# A nanobody against the helical face of a DUF2620 protein

A histidine on one of the target's helices sits in the middle of this site, with a tryptophan and a glutamate of the binder converging on it. The target is a DUF2620 domain-containing protein from Bacillota, and the binder is a 118-residue nanobody. Every structure and binding outcome here is a computational prediction, not a measurement.

Target sequence: MIRIVIGGQMGKDDIKKTLVKLIGDKEVDIFIKNDLDAAMAIKNGEADYYIGACETGAGGALAMATALLGSTHTVTVASPSKVLSEEEIAEEINGKGKVAFGFTINTKDTVLPILVKYLVK

Starting nanobody: EVQLLESGGGEVQPGGSLRLSCAASGFTFSSYWMHWYRQAPGKQREWVSTIFPFGRTNYAESVKGRFTISRDNAKNTLYLQMSSLRAEDTAVYYCAREDEDEPSILVWGQGTLVTVKP

Modelled complex:
């Protein structure tokens, strides 16, 4: 059973609702924590993937995750300056082993379907 | 103080197998995420696999199903069992963990060369 923790600064209920719709009947545990506790859940093996959003700066979505896990495990998939393509997101997951994903909330409906496609197989 | 020492590299035919080892010292091995990376000539170092505390594992898609990461916490040793080797697996293989003070930096071993003959 895949366990997804939702952290970040904003939009957590909307992210959860969107993930539930996208995942459908697959067995996935989705839970919301504050930013620090969400990052700790990844570090301690209580969750498998971190998803979080911020309003205008993607760094705010991943601040605690990067501080605790390091930048080798985190990736901003959408920011004011760039939205990664599906191929780029797939490479971060399948080629670089990223487990923590941040984005600006206005990109939620673009990035969440891609994340589900590659994280929930 | 922290030391990571890889071994087990060598030459192998396509389709062959190798088992890499990484002897770790100077830290509480069982508490750390441990990684294998590799670097082919002229290319950037790339992630291969991660083993988390308590045994969860993750793999690059290019090696999934062919490589198995494991750890022996009693011996402070990380392993990579490689099978069905291909020419594109030729690289120097490194074990790594995050730096304790700056987790965005990795602490690396010296590397062990794996050559898969064409």
């Amino acid at each position: 059973m895949i366990r997804i923790v939702i952290g970040g600064q904003m939009g957590k209920d909307d992210i959860k609702k969107t993930l539930v719709k996208l995942i459908g009947d697959k067995e996935v545990d989705i839970f919301i924590k504050n930013d620090l506790d969400a990052a700790m859940a990844i570090k301690n093996g209580e969750a498998d993937y971190y998803i979080g959003a911020c309003e205008t700066g993607a760094g705010g979505a991943l601040a605690m995750a990067t501080a605790l896990l390091g930048s080798t495990h985190t990736v901003t998939v959408a920011s004011p300056s760039k939205v990664l393509s599906e191929e780029e997101i797939a490479e971060e997951i399948n080629g670089k082993g990223k487990v923590a994903f941040g984005f600006t909330i206005n990109t939620k409906d673009t990035v969440l379907p891609i994340l589900v496609k590659y994280l929930v197989k | 103080e922290v030391q990571l020492l890889e071994s087990g590299g060598g030459e192998v035919q396509p389709g062959g197998s190798l088992r890499l080892s990484c002897a770790a010292s100077g830290f509480t091995f069982s508490s750390y995420w441990m990684h294998w990376y590799r670097q082919a000539p002229g290319k950037q170092r790339e992630w291969v696999s991660t083993i988390f505390p308590f045994g969860r594992t993750n793999y690059a898609e290019s090696v999934k199903g062919r490589f198995t990461i494991s750890r022996d916490n009693a011996k402070n040793t990380l392993y990579l069992q490689m099978s069905s080797l291909r020419a594109e697996d030729t690289a120097v293989y490194y074990c790594a963990r995050e730096d304790e003070d700056e987790p965005s930096i990795l602490v690396w071993g010296q590397g062990t060369l794996v050559t898969v003959k064409p």

Numbering runs sequentially along each chain, without an antibody scheme. At the start, the binder's Trp33 in CDR1 lies against the target's Ile42, Lys43, Leu69, Val99 and that histidine, His73. In the binder's framework, Trp47 covers target Gly95, Lys96 and Gly97, while Glu61 rests against target Asn94 and hydrogen-bonds to it backbone to backbone. CDR2 reaches target Asp48, and CDR3 follows the target from Leu68 to His73.

Each design makes one substitution in the reference, meaning the best design so far, and is compared with it.

## CDR3 along the helix, CDR2 at Asp48

With Leu106Met, the predicted association with the target seems to hold. Leu106 in CDR3 leans on target Thr72, and methionine does the same, as is reasonable for a nonpolar side chain of similar volume. The starting design remains the reference.

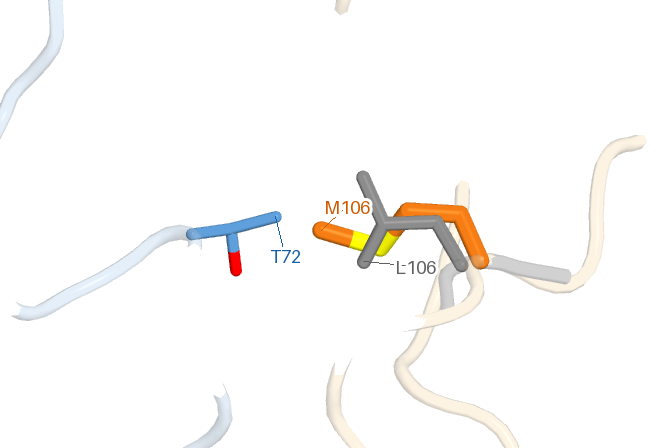
Leu106Met beside target Thr72, with the old side chain in gray, the new one in orange and the target in blue. Dashes in these pictures mark polar contacts in a single prediction; only those that persist from model to model count as bonds in the text.

The Ser104Thr design is predicted to perform worse than the reference. Ser104, also in CDR3, hydrogen-bonds to both the side chain and the backbone of target Ser71, whereas the threonine design cannot be placed reliably. Threonine keeps the hydroxyl, so its extra methyl group may crowd the site or turn that hydroxyl away.

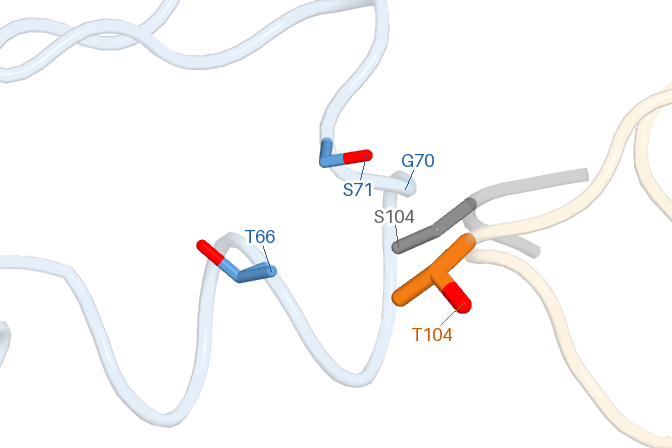
Ser104Thr with target Thr66, Gly70 and Ser71.

Arg56Gln seems to hurt predicted binding. Arg56 in CDR2 lies against target Asp48 and forms a salt bridge with it, despite the like charge of target Arg3 nearby. With glutamine, the binding mode becomes uncertain. A neutral amide removes attraction and repulsion together, and the result suggests that the attraction matters more.

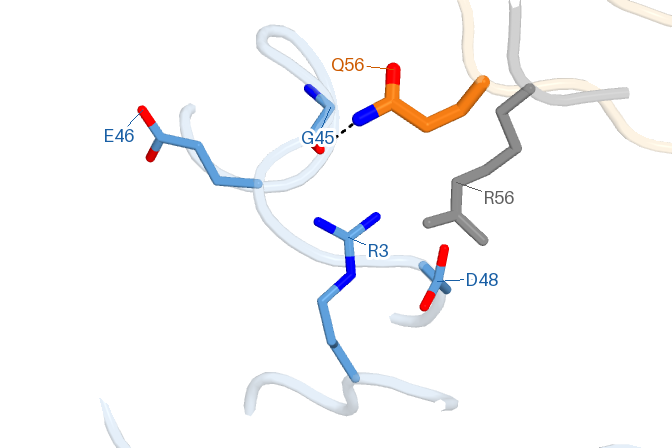
Arg56Gln with target Arg3, Gly45, Glu46 and Asp48.

The expected effect of Pro103Trp on affinity is detrimental. Pro103 in CDR3 makes a nonpolar contact with target Leu68, and the tryptophan design finds no convincing fit. An indole offers more hydrophobic surface, but it may be too large here, and the loop also loses proline's restraint on the backbone.

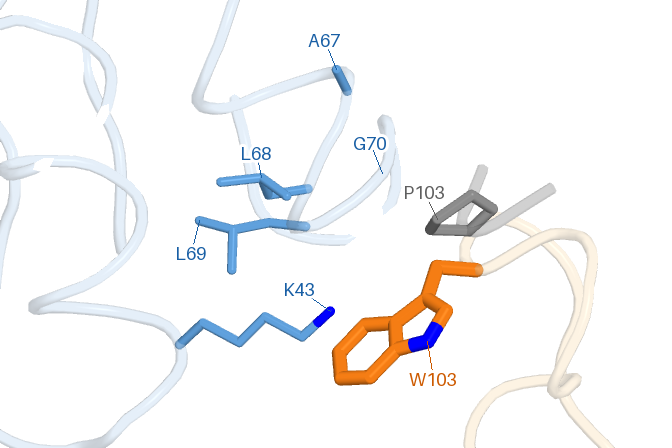
Pro103Trp with target Lys43, Ala67, Leu68, Leu69 and Gly70.

## Around Ser71, Thr72 and His73 of the target

Judged against the reference, Glu98Pro confers diminished binding in the prediction. Glu98, near the beginning of CDR3, hydrogen-bonds to target His73, while the proline design has no well-defined position on the target. Proline has no polar side chain to make that bond and could also distort the base of the loop.

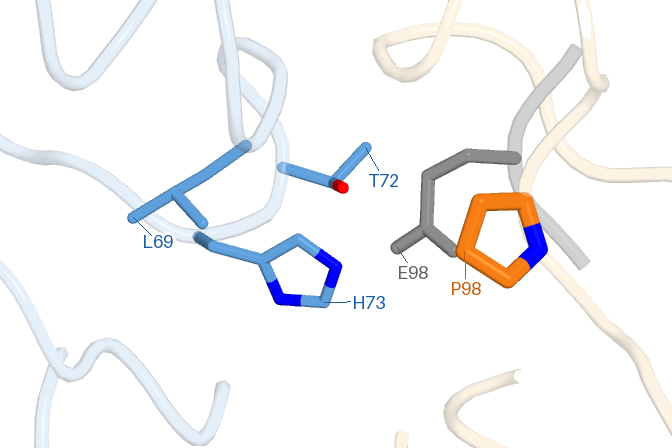
Glu98Pro with target Leu69, Thr72 and His73.

With Ser104Gly in place, computed binding falls, and no dependable complex emerges. Glycine cannot crowd anything, but it lacks the hydroxyl that serine offers target Ser71 and makes the backbone more flexible. Being small is apparently not enough at this position.

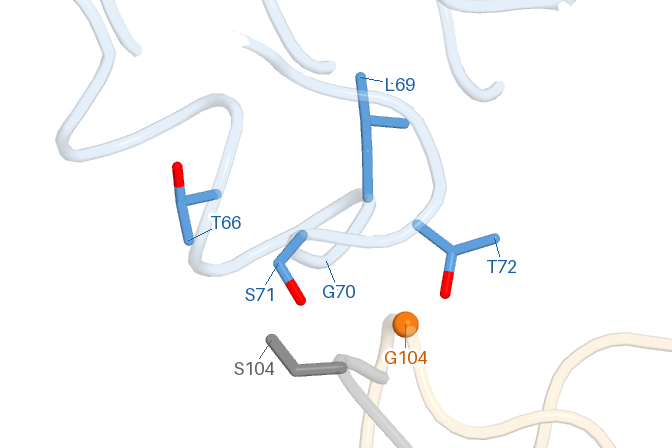
Ser104Gly with target Thr66, Leu69, Gly70, Ser71 and Thr72.

With Ser104Val, the modelled association seems to deteriorate sharply. The hydrogen-bonded arrangement at target Ser71 gives way to an uncertain placement. Valine is branched like threonine and, like glycine, has no hydroxyl, so it plausibly combines the drawbacks of both.

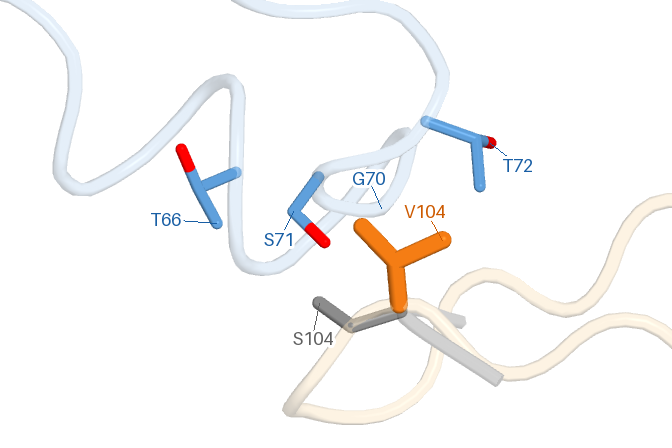
Ser104Val, with the variant laid onto the earlier design's pose, beside target Thr66, Gly70, Ser71 and Thr72.

The His35Thr design is computed to perform worse than the reference. The binder's His35 in CDR1 only grazes target His73, yet the threonine design cannot be positioned with confidence. So slight a contact does not explain the loss. His35 may instead support nearby binder side chains such as Trp33 or Glu98.

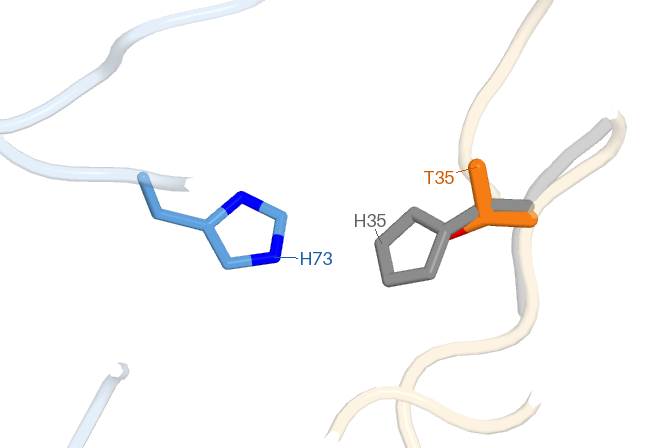
His35Thr with target His73.

Ser104Gln appears to harm binding in the model. Glutamine can donate and accept hydrogen bonds, but no trustworthy arrangement replaces the one serine makes with target Ser71. Its polar group sits farther from the backbone and probably overshoots a partner that serine reaches directly.

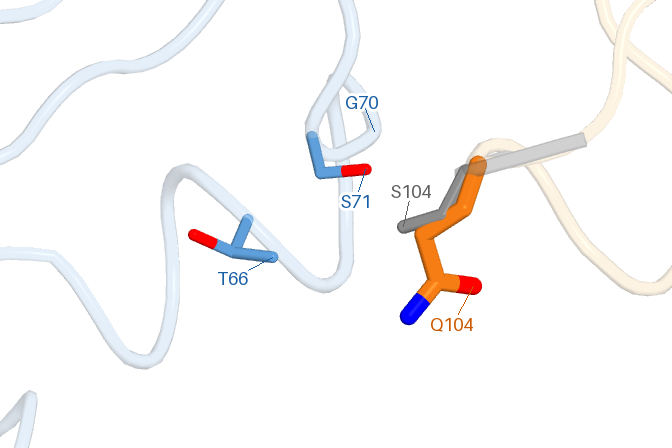
Ser104Gln with target Thr66, Gly70 and Ser71.

The predicted effect of Leu106Gly on affinity is strongly detrimental. It removes the side chain that rests on target Thr72, and the complex is no longer well defined. Since methionine is tolerated here, the position seems to need nonpolar bulk, whether to cover Thr72 or to steady CDR3. The starting design is still the reference.

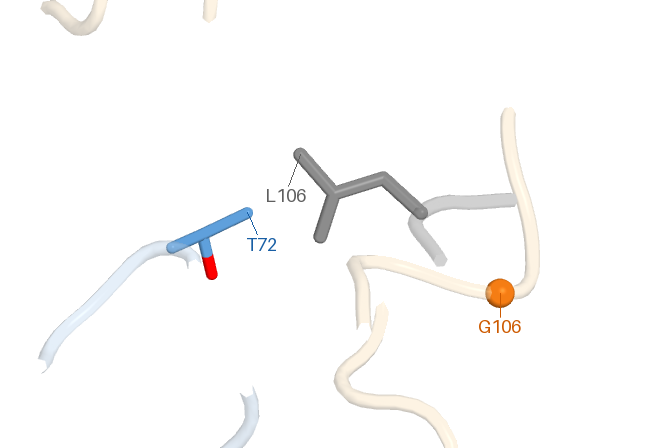
Leu106Gly with target Thr72.

## The CDR2 loop and the nonpolar contacts of CDR3

Compared with the reference, Phe54Gly confers improved predicted binding. Neither phenylalanine nor glycine at this CDR2 position keeps a steady contact with the target, so the contacts do not explain the gain. One possibility is that glycine lets the loop turn more comfortably just ahead of Arg56. This design becomes the reference, and Gly54 is carried forward.

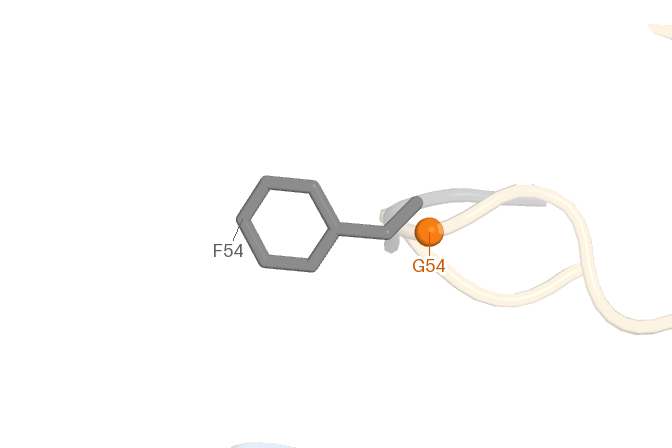
Phe54Gly, with no target residue close enough to be drawn.

With Leu106Met in place on the Gly54 background, computed binding rises. Methionine again takes over leucine's contact with target Thr72, and no new partner accounts for the improvement. Its unbranched chain may settle better against that surface. The same substitution is neutral in the starting design, so its value seems to depend on the rest of the binder. The reference now carries Gly54 and Met106.

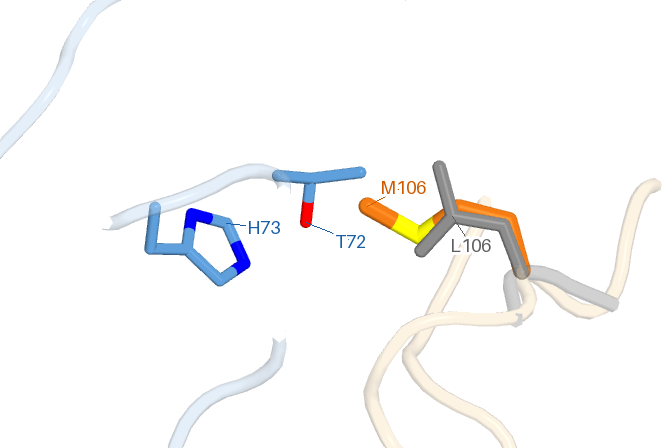
Leu106Met with target Thr72 and His73.

With Pro103His, the predicted association seems to deteriorate badly. Proline sits against target Leu68, whereas the histidine design has no settled placement. A larger, polar ring is probably a poor partner for leucine, and, like tryptophan, it gives up proline's hold on the loop's shape.

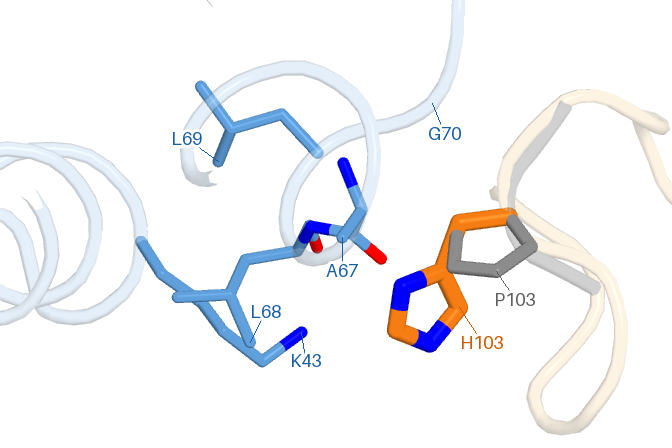
Pro103His with target Lys43, Ala67, Leu68, Leu69 and Gly70.

The Arg56Tyr design is expected to perform far worse than the reference. Tyrosine cannot reproduce the salt bridge to target Asp48, and the binder's orientation becomes uncertain. Both glutamine and tyrosine can hydrogen-bond and both lose ground, which points to arginine's positive charge, perhaps together with its reach, as the useful feature.

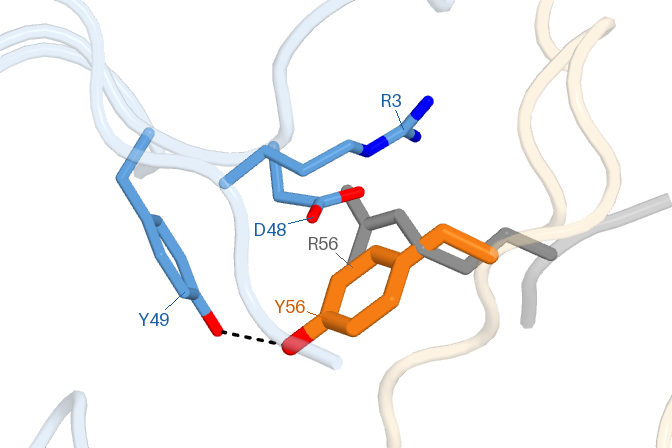
Arg56Tyr with target Arg3, Asp48 and Tyr49.

## The rim near target Asn94

Tyr59Arg seems to help binding in the prediction. At this position at the end of CDR2, tyrosine and arginine alike only brush target Asn94, so direct contacts offer no explanation. Exchanging an aromatic ring for a flexible, charged side chain might suit the local solvent exposure or electrostatics. Arg59 joins Gly54 and Met106 in the reference.

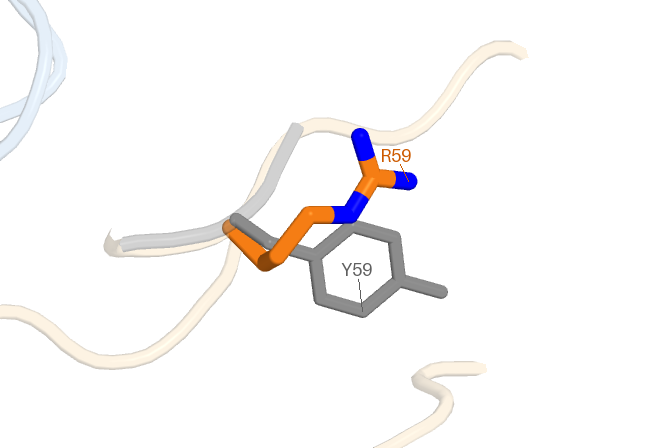
Tyr59Arg, with no target residue near enough to be drawn.

## The CDR3 loop

The computed effect of Ser104Tyr on affinity is severely detrimental, and the design has no credible docking arrangement. Tyrosine carries a hydroxyl, but at the far end of a rigid ring, where it is unlikely to reproduce serine's close hydrogen bonding to target Ser71. As with threonine and glutamine, having a polar group seems to count for little unless it is in the same place.

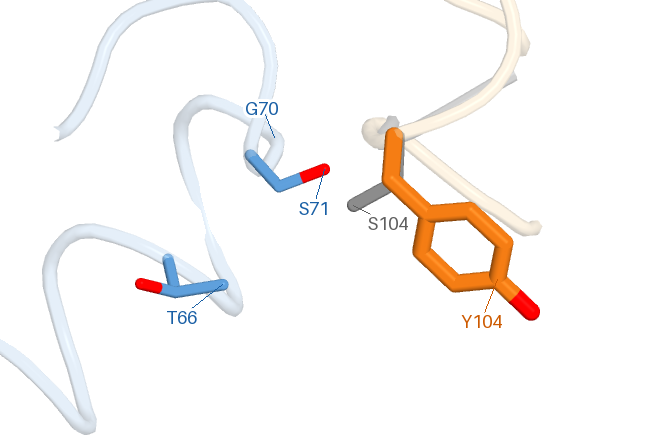
Ser104Tyr with target Thr66, Gly70 and Ser71.

Set against the reference, Glu98Ile confers greatly diminished modelled binding. In this reference Glu98 both hydrogen-bonds to target His73 and lies against it, while the isoleucine design cannot be placed securely. Isoleucine supplies bulk but, like proline, no side-chain acceptor, suggesting that the polar interaction is what matters.

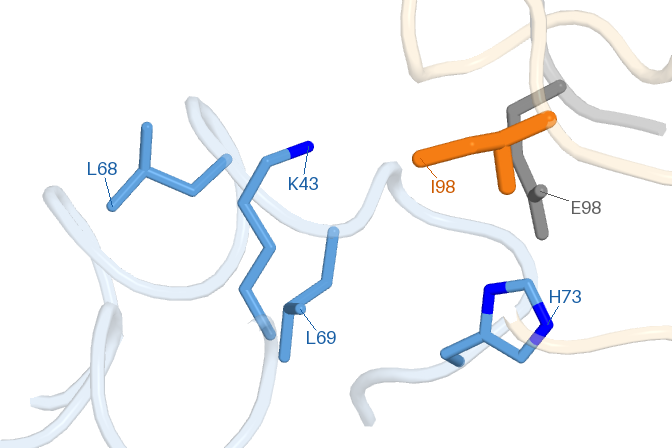
Glu98Ile with target Lys43, Leu68, Leu69 and His73.

With Glu100Asp in place, predicted binding stays level. Neither residue makes a lasting contact with the target, and shortening the side chain while keeping its charge presumably disturbs little. The reference retains Glu100.

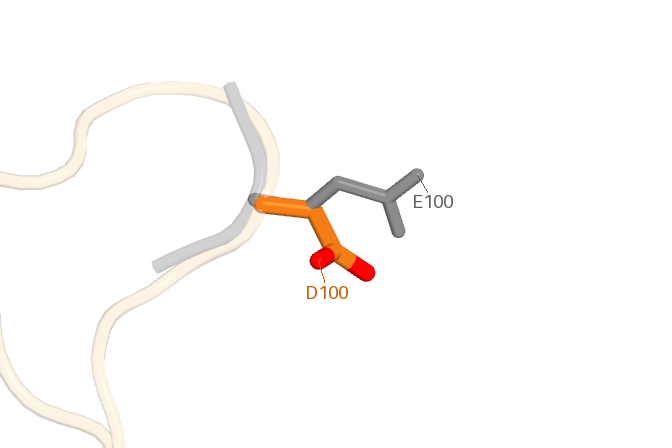
Glu100Asp, with no target residue within drawing range.

With Pro103Phe, the computed association seems to weaken greatly. Pro103 in the reference nestles against target Leu68 and Leu69, but phenylalanine keeps no steady target contact. The neighbouring binder residue, Ser104, also loses its hydrogen bonds to the side chain and backbone of target Ser71. This suggests that proline helps present Ser104 to the target, a role that would also fit the tryptophan and histidine results. All three replacements are large, however, so excess bulk and lost rigidity cannot be separated.

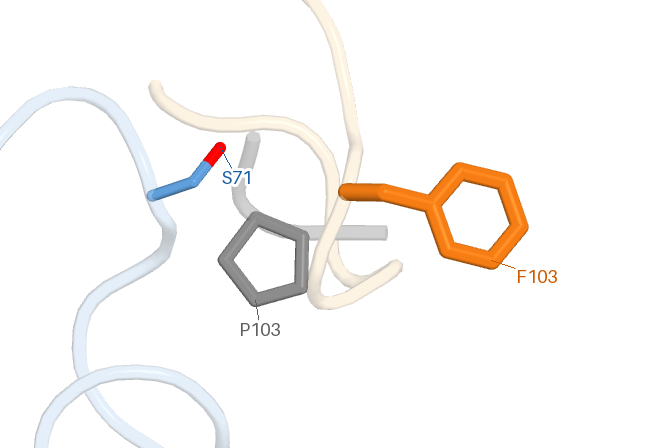
Pro103Phe, with the old binder laid onto the new pose, beside target Ser71.

## The whole interface

The best design of the series carries Phe54Gly, Tyr59Arg and Leu106Met. Its predicted binding is far better than that of the starting design, and its interface is modelled with confidence.

Final nanobody: EVQLLESGGGEVQPGGSLRLSCAASGFTFSSYWMHWYRQAPGKQREWVSTIFPGGRTNRAESVKGRFTISRDNAKNTLYLQMSSLRAEDTAVYYCAREDEDEPSIMVWGQGTLVTVKP

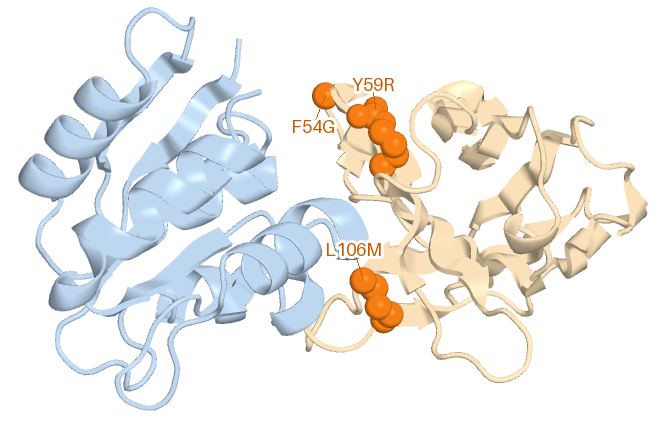
The whole final complex, with the target in pale blue, the binder in pale orange and the side chains that differ from the start as orange spheres.

The starting contacts persist, with some additions. The binder's Trp33 now hydrogen-bonds to the backbone of target Lys43, Glu98 lies against target His73 as well as bonding to it, and Pro103 reaches target Leu69. None of these additions involves a substituted residue, and none can be assigned to a particular substitution.

The predictions favor a binder that keeps Trp33 on the largely nonpolar patch beside target His73, with Trp47 and Glu61 against the target stretch from Asn94 to Gly97. These three binder positions are never varied, so the case for them rests on their contacts alone.

Among the varied positions, the predictions favor a positive arginine at 56 for target Asp48, a hydrogen-bonding glutamate at 98 for target His73, and a compact proline at 103 for target Leu68 and Leu69. They also favor a small, unbranched serine at 104 for target Ser71 and a sizeable nonpolar residue at 106 for target Thr72, preferably methionine once Gly54 is present. The binder's His35, Gly54 and Arg59 are preferred for reasons the contacts leave open, while position 100 accepts either acidic residue.

The changes predicted to cost binding are neutralizing position 56, making 98 nonpolar, putting a large ring at 103, stripping the side chain from 106, and replacing Ser104 with something branched, longer or lacking its hydroxyl.